# Design review of a nanobody against a Clostridium y4mF-family regulator

The target was a y4mF-family transcriptional regulator from Clostridium, or possibly one domain of it. Its site spanned helices and adjoining loops, with a lysine-rich stretch beside a hydrophobic patch.

Target sequence: MIQKARFNKKLTQKELGKLLGVNQSYISKIENRKTKSLSVNKILVLSSILELDPIEVFKFIAGL

Starting nanobody: QVQLVESGGGLVQAGGSLRLSCAASGFTGNRILAYWYRQAPGKEREWVAAIDLDDGSTRYADSVKGRFTISRDNAKNTVYLQMNSLKPEDTAVYYCNVYEPRSDFRVLSYWGQGTQVTVSA

This is the structural model for those sequences.
């Protein structure tokens, strides 16, 4: 979900991290579901960048 | 309000050069990424190049590596695409795309209206 949307936007993990205010390794953790502690504000920003439904992004992050 | 205006397109013979400009106004955000895309008639829009406006790092599509150079002049709020060794297959409308962080929990991307590049054989 997240990785595919990033590829469609032609963003590297570093570039997405720059926009979200995190480093590249944190983007890798998000994409591989290695963290469930992304704040509501960052979920909204991530959804804005990738043009995704924030509810679906929340479900992805939370493992639902 | 954010506006992007591309310029510098035109008609050029194969092997020639053009320099495109993307002049930006109305940005209030920090840490902006800028992209060049192109779209030939009947084809999907294709990514060409990217620049990080903060640190200056660049990326290029394989089809343009060694021929195109993306650059910036932050004082003029302008992004450039230097296109050398142009080929007929480079013929397209070229668009700049810029990301702006917003304080309302959004990052928006903006597109210019495009500039036509035509490369004749």
């Amino acid at each position: 979900m997240i990785q595919k949307a990033r590829f469609n936007k032609k963003l590297t993990q570093k570039e997405l991290g720059k926009l979200l205010g995190v480093n590249q390794s944190y983007i890798s953790k998000i994409e591989n579901r290695k963290t469930k502690s992304l704040s509501v504000n960052k979920i909204l920003v991530l959804s804005s960048i990738l043009e995704l439904d924030p509810i679906e992004v929340f479900k992805f992050i939370a493992g639902l | 309000q954010v506006q992007l205006v591309e310029s510098g397109g035109g008609l050029v013979q194969a092997g020639g050069s053009l320099r495109l400009s993307c002049a930006a106004s109305g940005f209030t955000g920090n840490r902006i990424l800028a992209y060049w895309y192109r779209q030939a008639p009947g084809k999907e829009r294709e990514w060409v190049a990217a620049i990080d406006l903060d640190d200056g790092s660049t990326r290029y599509a394989d089809s343009v590596k060694g021929r195109f150079t993306i650059s910036r002049d932050n004082a003029k709020n302008t992004v450039y695409l230097q296109m050398n060794s142009l080929k007929p297959e480079d013929t397209a409308v070229y668009y700049c795309n810029v990301y702006e962080p917003r304080s309302d929990f959004r990052v928006l991307s903006y597109w210019g209206q495009g500039t036509q590049v035509t490369v004749s054989a």

Residues are numbered sequentially along each chain, not by an antibody scheme. At the start, the nanobody's CDR1, CDR2 and framework met the target between Lys9 and Leu19, while CDR3 reached from Leu11 and Leu19 to the segment from Asn41 to Ile49. Nothing was measured: the structures were computed, and every verdict on binding was inferred from them. Each mutant was built on and compared with the working design, the best so far. All mutations were in the nanobody.

## Asp55Gly + Arg59Tyr

This pair was predicted to diminish binding sharply. Asp55 had formed a salt bridge with target Lys14, while Arg59 had paired with target Glu15, rested against Thr12 and hydrogen-bonded to the Lys10 backbone. The mutant could not be placed reliably, but losing both charges was a plausible cause.

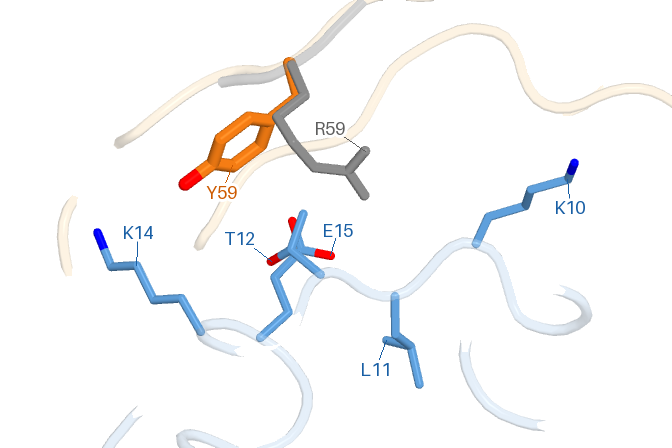
Arg59Tyr laid onto the earlier pose, with the old side chain gray, the new one orange and target residues, including Lys10, Thr12 and Glu15, blue. Dashes in these pictures mark polar contacts in a single prediction; the text follows the consensus of the predictions, so the two can differ.

## Asp52Thr + Asp54Gly

These mutations were predicted to be tolerated, without gain, and were not kept. Both aspartates had formed salt bridges with target Lys18. Thr52 only grazed target Leu11 and Glu15, and Gly54 made no lasting contact, suggesting that those bridges were dispensable.

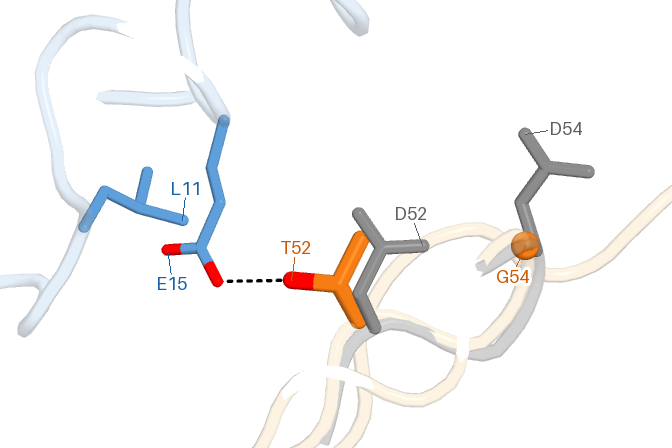
Asp52Thr + Asp54Gly near target Leu11 and Glu15, with the old binder laid onto the new pose.

## Tyr35Leu + Asp55Asn

The combination was predicted to be damaging. Tyr35 had lain against target Lys10 and Leu11 and hydrogen-bonded to Glu15. Leucine lacks that hydroxyl, and asparagine lacks the charge to pair with target Lys14. With no dependable pose, either loss could have been responsible.

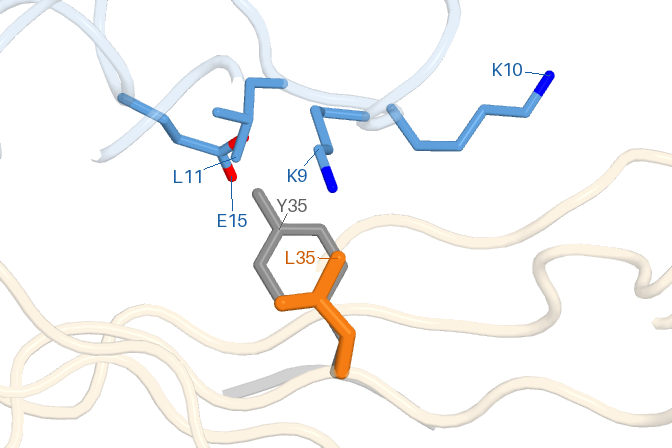
Tyr35Leu beside target Lys10, Leu11 and Glu15.

## Asp54Gln + Arg59Met

Severe damage was predicted for this mutant, whose placement was uncertain. Methionine kept much of arginine's length but could not form its salt bridge with target Glu15. Since removing Asp54 had been tolerated earlier, suspicion fell on position 59.

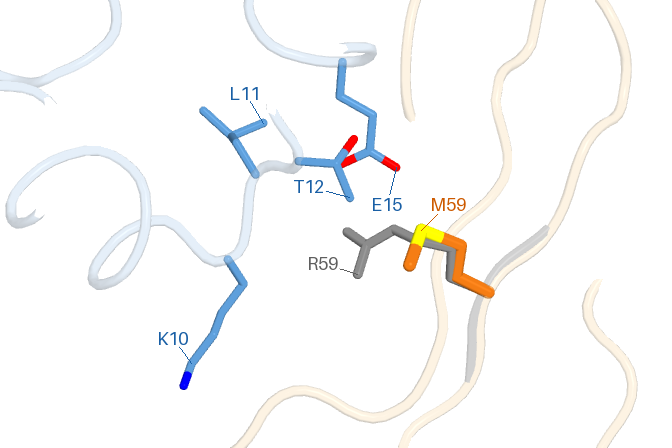
Arg59Met on the earlier pose, near target Lys10, Thr12 and Glu15.

## Ser57Asp + Arg59Gln

Together these were predicted to diminish binding. Ser57 had only brushed target Lys14, and an aspartate might have attracted that lysine, but no trustworthy pose emerged to show it. Neutral glutamine probably could not stand in for arginine opposite target Glu15.

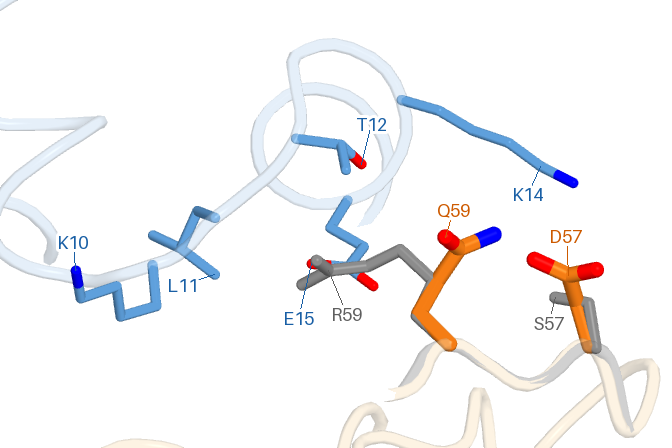
Ser57Asp + Arg59Gln on the earlier pose, near target Lys14 and Glu15.

## Asp54Ser + Tyr99Ala + Phe105Pro

This triple mutation was predicted to be damaging. Tyr99 had covered target Leu11 and Leu19, and Phe105 had leaned on target Asn41 and Leu44. Removing both rings, along with a bridge to target Lys18, may have left too little buried surface, although the mutant's contacts were unresolved.

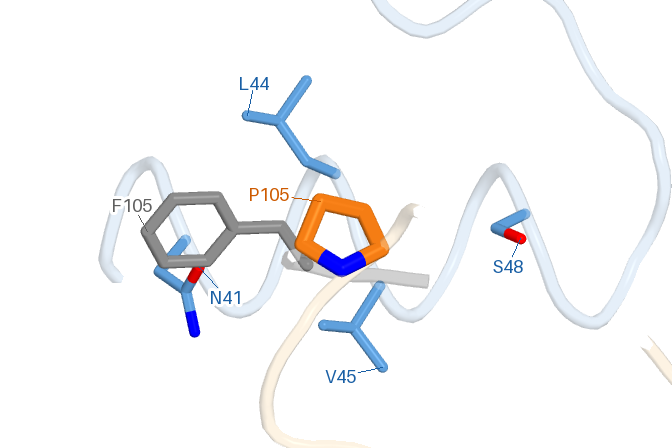
Phe105Pro beside target Asn41, Leu44 and Val45.

## Asp52Ser + Asp54Glu + Arg59Lys

Predicted binding diminished greatly, and no reliable pose was found. Position 52 lost its charge opposite target Lys18, while 54 and 59 kept theirs. Lysine lacks arginine's branched guanidinium group, so it may have failed to hold target Glu15 and the Lys10 backbone together.

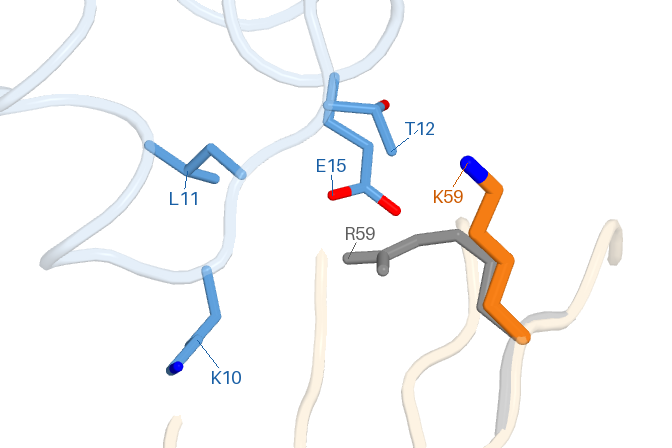
Arg59Lys on the earlier pose, near target Lys10 and Glu15.

## Asp52Tyr + Asp54Gln + Phe105Ile

This set was predicted to leave binding about unchanged and was not adopted. The salt bridges to target Lys18 disappeared, but Tyr52 lay against that lysine, and nanobody Arg31 gained hydrogen bonds to the target backbone at Lys18 and Leu19. Ile105 still met target Asn41 and Leu44, so a ring seemed unnecessary there.

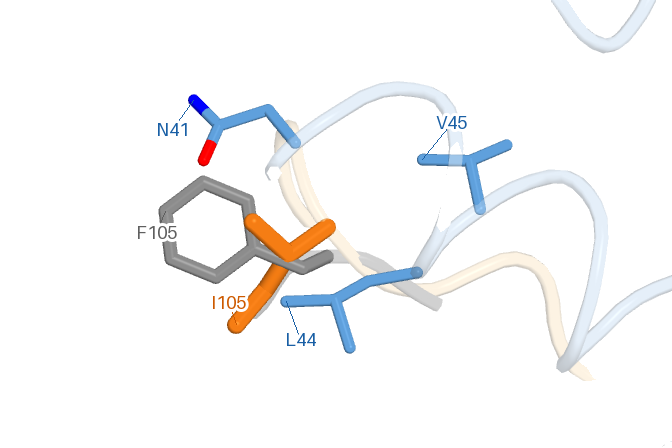
Phe105Ile beside target Asn41, Leu44 and Val45.

## Leu33Arg + Asp55Asn + Arg59Leu

These changes were predicted to be highly damaging. Leu33 had nestled against target Glu15 and Leu19. Arginine put a charge into that partly hydrophobic spot, while the other mutations removed the partners of target Lys14 and Glu15. The uncertain pose offered no way to apportion blame.

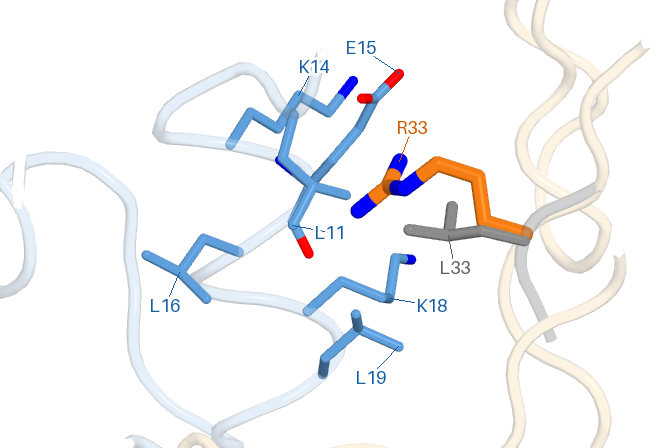
Leu33Arg on the earlier pose, near target Glu15, Lys18 and Leu19.

## Tyr35Arg + Arg59Glu + Val107Phe

Binding was predicted to diminish, so the starting nanobody remained the working design. Val107 had fitted against target Leu19 and Ile49, where phenylalanine may have been too bulky. Glu59 would have faced a like charge in target Glu15, and the Tyr35 ring was gone. No credible pose confirmed these explanations.

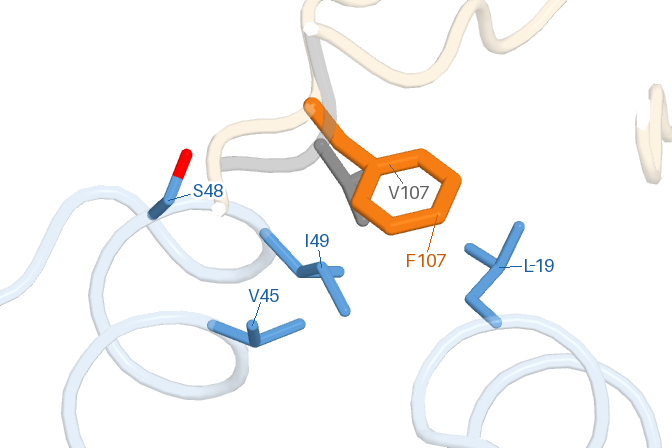
Val107Phe among target Leu19, Val45, Ser48 and Ile49.

## Phe105Thr + Leu108Glu

This pair was predicted to boost binding and entered the working design. Thr105 preserved the contacts with target Asn41 and Leu44 and added a backbone-to-backbone hydrogen bond with Val45, perhaps because a smaller residue let the loop approach. Position 108 had no lasting contact before or after, but its contribution was not separated.

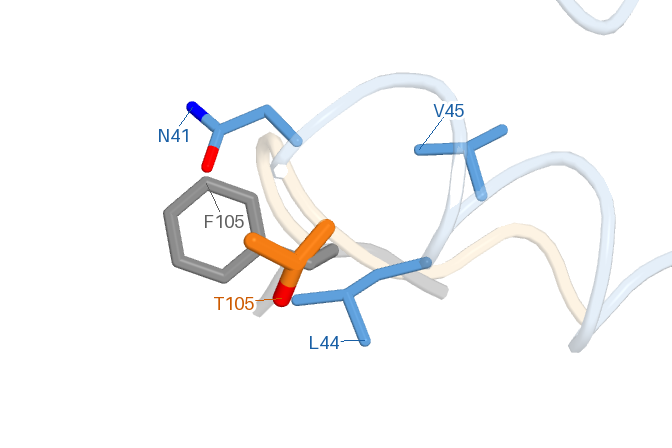
Phe105Thr beside target Asn41, Leu44 and Val45.

## Pro101Val + Ser109Glu

Predicted to be advantageous together, both mutations were carried forward. Neither position had steadily touched the target. Now Val101 met target Leu19, and Glu109 formed a salt bridge with target Lys9, despite lying near the like-charged Glu51. Nanobody Asp55 also reached target Lys18. These gains apparently outweighed the loss of backbone hydrogen bonds from Thr105 and Val107 to target Val45 and Ser48.

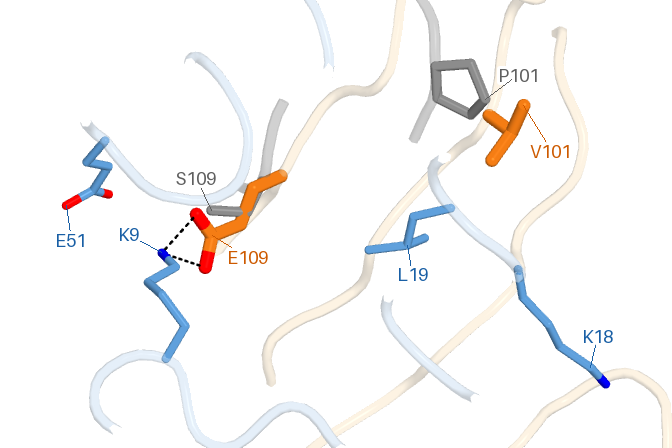
Pro101Val + Ser109Glu with target Lys9, Leu19 and Glu51.

## Ile32Val + Asp54Glu

These conservative changes were predicted to be tolerated, and the working design stood. The shorter Val32 nearly lost touch with target Lys18 and Leu19, against which isoleucine had rested. Glu54 preserved the bridge to Lys18, while nanobody Asp55 gave up its own to that lysine.

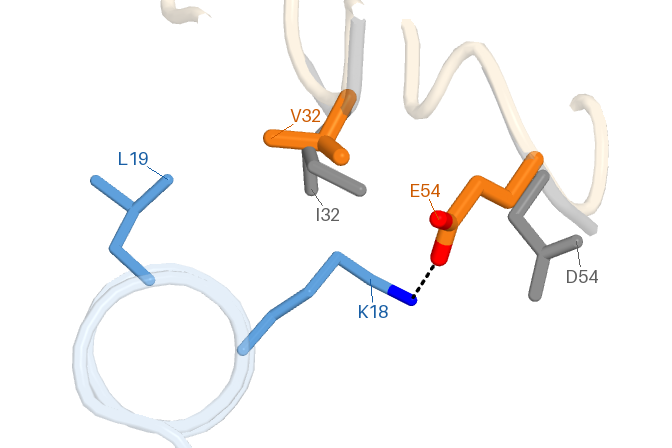
Ile32Val + Asp54Glu beside target Lys18 and Leu19.

## Arg31Pro + Ile32Val + Asp54Glu

This combination was predicted to boost binding and became the working design. Nanobody Val32, Leu33 and Glu54 all pressed against target Lys18, with Glu54 keeping its salt bridge. Only Arg31Pro distinguished it from the previous mutant, so proline made the difference in this background. Position 31 had no steady contact either way, but proline may have stiffened CDR1 in a useful shape.

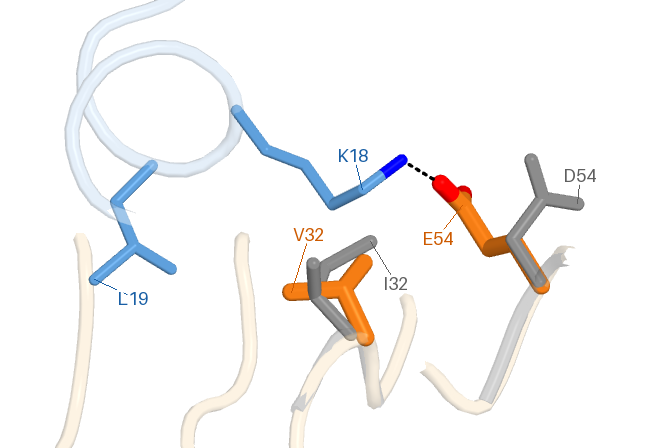
Ile32Val + Asp54Glu in the triple mutant, beside target Lys18 and Leu19.

## Val101Glu + Thr105Asn

The pair was predicted to be severely damaging and gave no reliable pose. Val101 had touched target Leu19, and Thr105 had touched target Asn41. Burying a carboxylate against leucine would have been costly, although the asparagine could also have contributed.

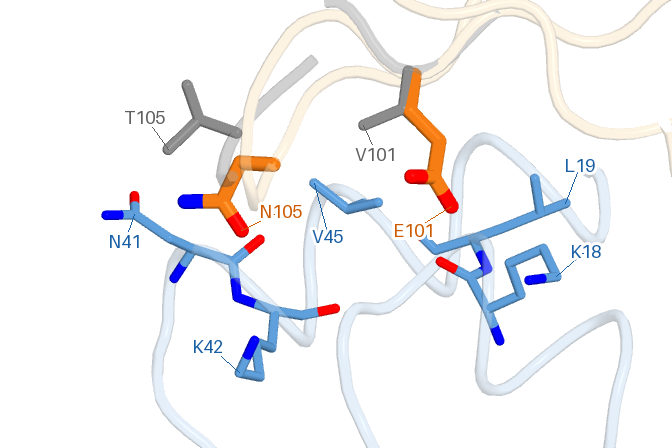
Val101Glu + Thr105Asn on the earlier pose, near target Leu19 and Asn41.

## Glu54Trp + Val107Gln

These mutations were predicted to diminish binding steeply. Trp54 lost the salt bridge and scarcely reached target Lys18, which also slipped away from nanobody Val32 and Leu33. Val107 had sat among target Leu19, Val45 and Ile49, whereas Gln107 lay against Val45 and hydrogen-bonded to the Leu19 backbone. Position 54 had accepted other changes, making the polar residue at 107 the likelier cause.

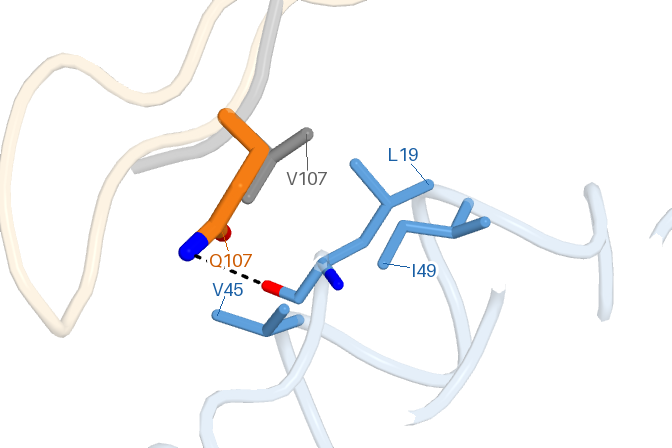
Val107Gln among target Leu19, Val45 and Ile49.

## Leu33Ile + Val101Arg + Thr105Asn

The set was predicted to be damaging. Arg101 stayed against target Leu19 and added hydrogen bonds to the Lys18 and Leu19 backbone. However, Ile33 lost target Lys18, Asn105 only skimmed Asn41 and Val45, and nanobody Tyr35 and Tyr99 left target Leu11. Tyr35 also lost its bond to target Glu15. The new hydrogen bonds apparently did not repay these losses.

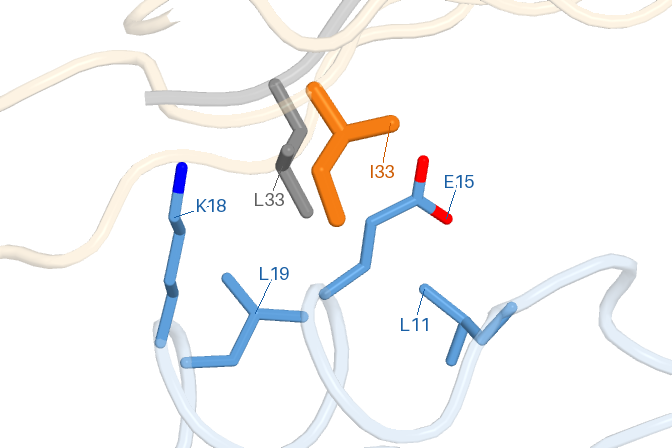
Leu33Ile among target Leu11, Glu15, Lys18 and Leu19.

## Tyr99Trp + Thr105Tyr

The larger side chains were predicted to be tolerated but were not retained. Trp99 kept target Leu11 and Leu19 and extended to Lys9 and Ile49. Tyr105 left target Asn41 for glancing contact with Lys42 and Val45, and nanobody Leu33 lost target Lys18, so gains and losses may have cancelled.

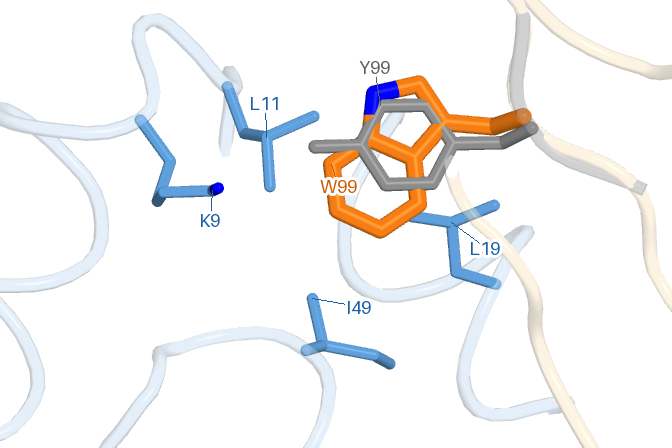
Tyr99Trp among target Lys9, Leu11, Leu19 and Ile49.

## The final design and the target's preferences

The best design carried Arg31Pro + Ile32Val + Asp54Glu + Pro101Val + Phe105Thr + Leu108Glu + Ser109Glu. It was predicted to bind far better than the starting nanobody, with a confidently modelled interface.

Final sequence: QVQLVESGGGLVQAGGSLRLSCAASGFTGNPVLAYWYRQAPGKEREWVAAIDLEDGSTRYADSVKGRFTISRDNAKNTVYLQMNSLKPEDTAVYYCNVYEVRSDTRVEEYWGQGTQVTVSA

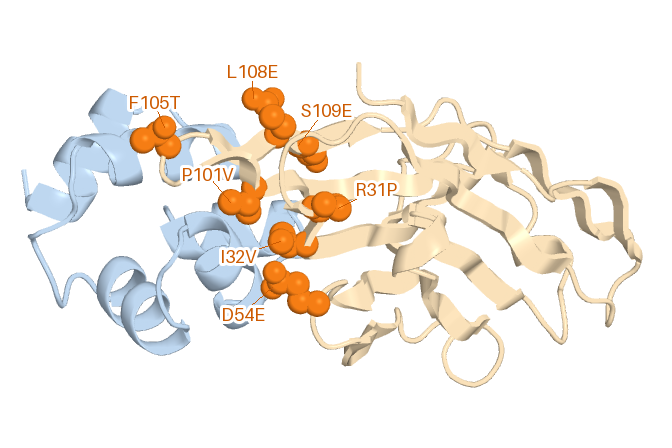
The final complex, with the target pale blue, the nanobody pale orange and side chains that differ from the start as orange spheres.

The predictions favored a hydrophobic center bordered by complementary charges. Nanobody Leu33, an aromatic residue at 99, and valines at 101 and 107 covered target Leu11, Leu19, Val45 and Ile49. Arg59 and Tyr35 held target Glu15, while Asp55 and Glu109 paired with target Lys14 and Lys9. Proline was favored at 31 without steadily touching the target. The acids at 52 and 54, facing target Lys18, were more replaceable, and position 105 accepted several sizes.

The predictions argued most consistently against replacing Arg59, even with lysine, although it was never changed alone. Mutants that removed Tyr35 or Asp55, charged position 101, or put a bulky or polar residue at 107 also fared worse, again always alongside other mutations. Overall, they favored preserving these contacts while adding compact hydrophobic packing on target Leu19 and an acidic partner for target Lys9.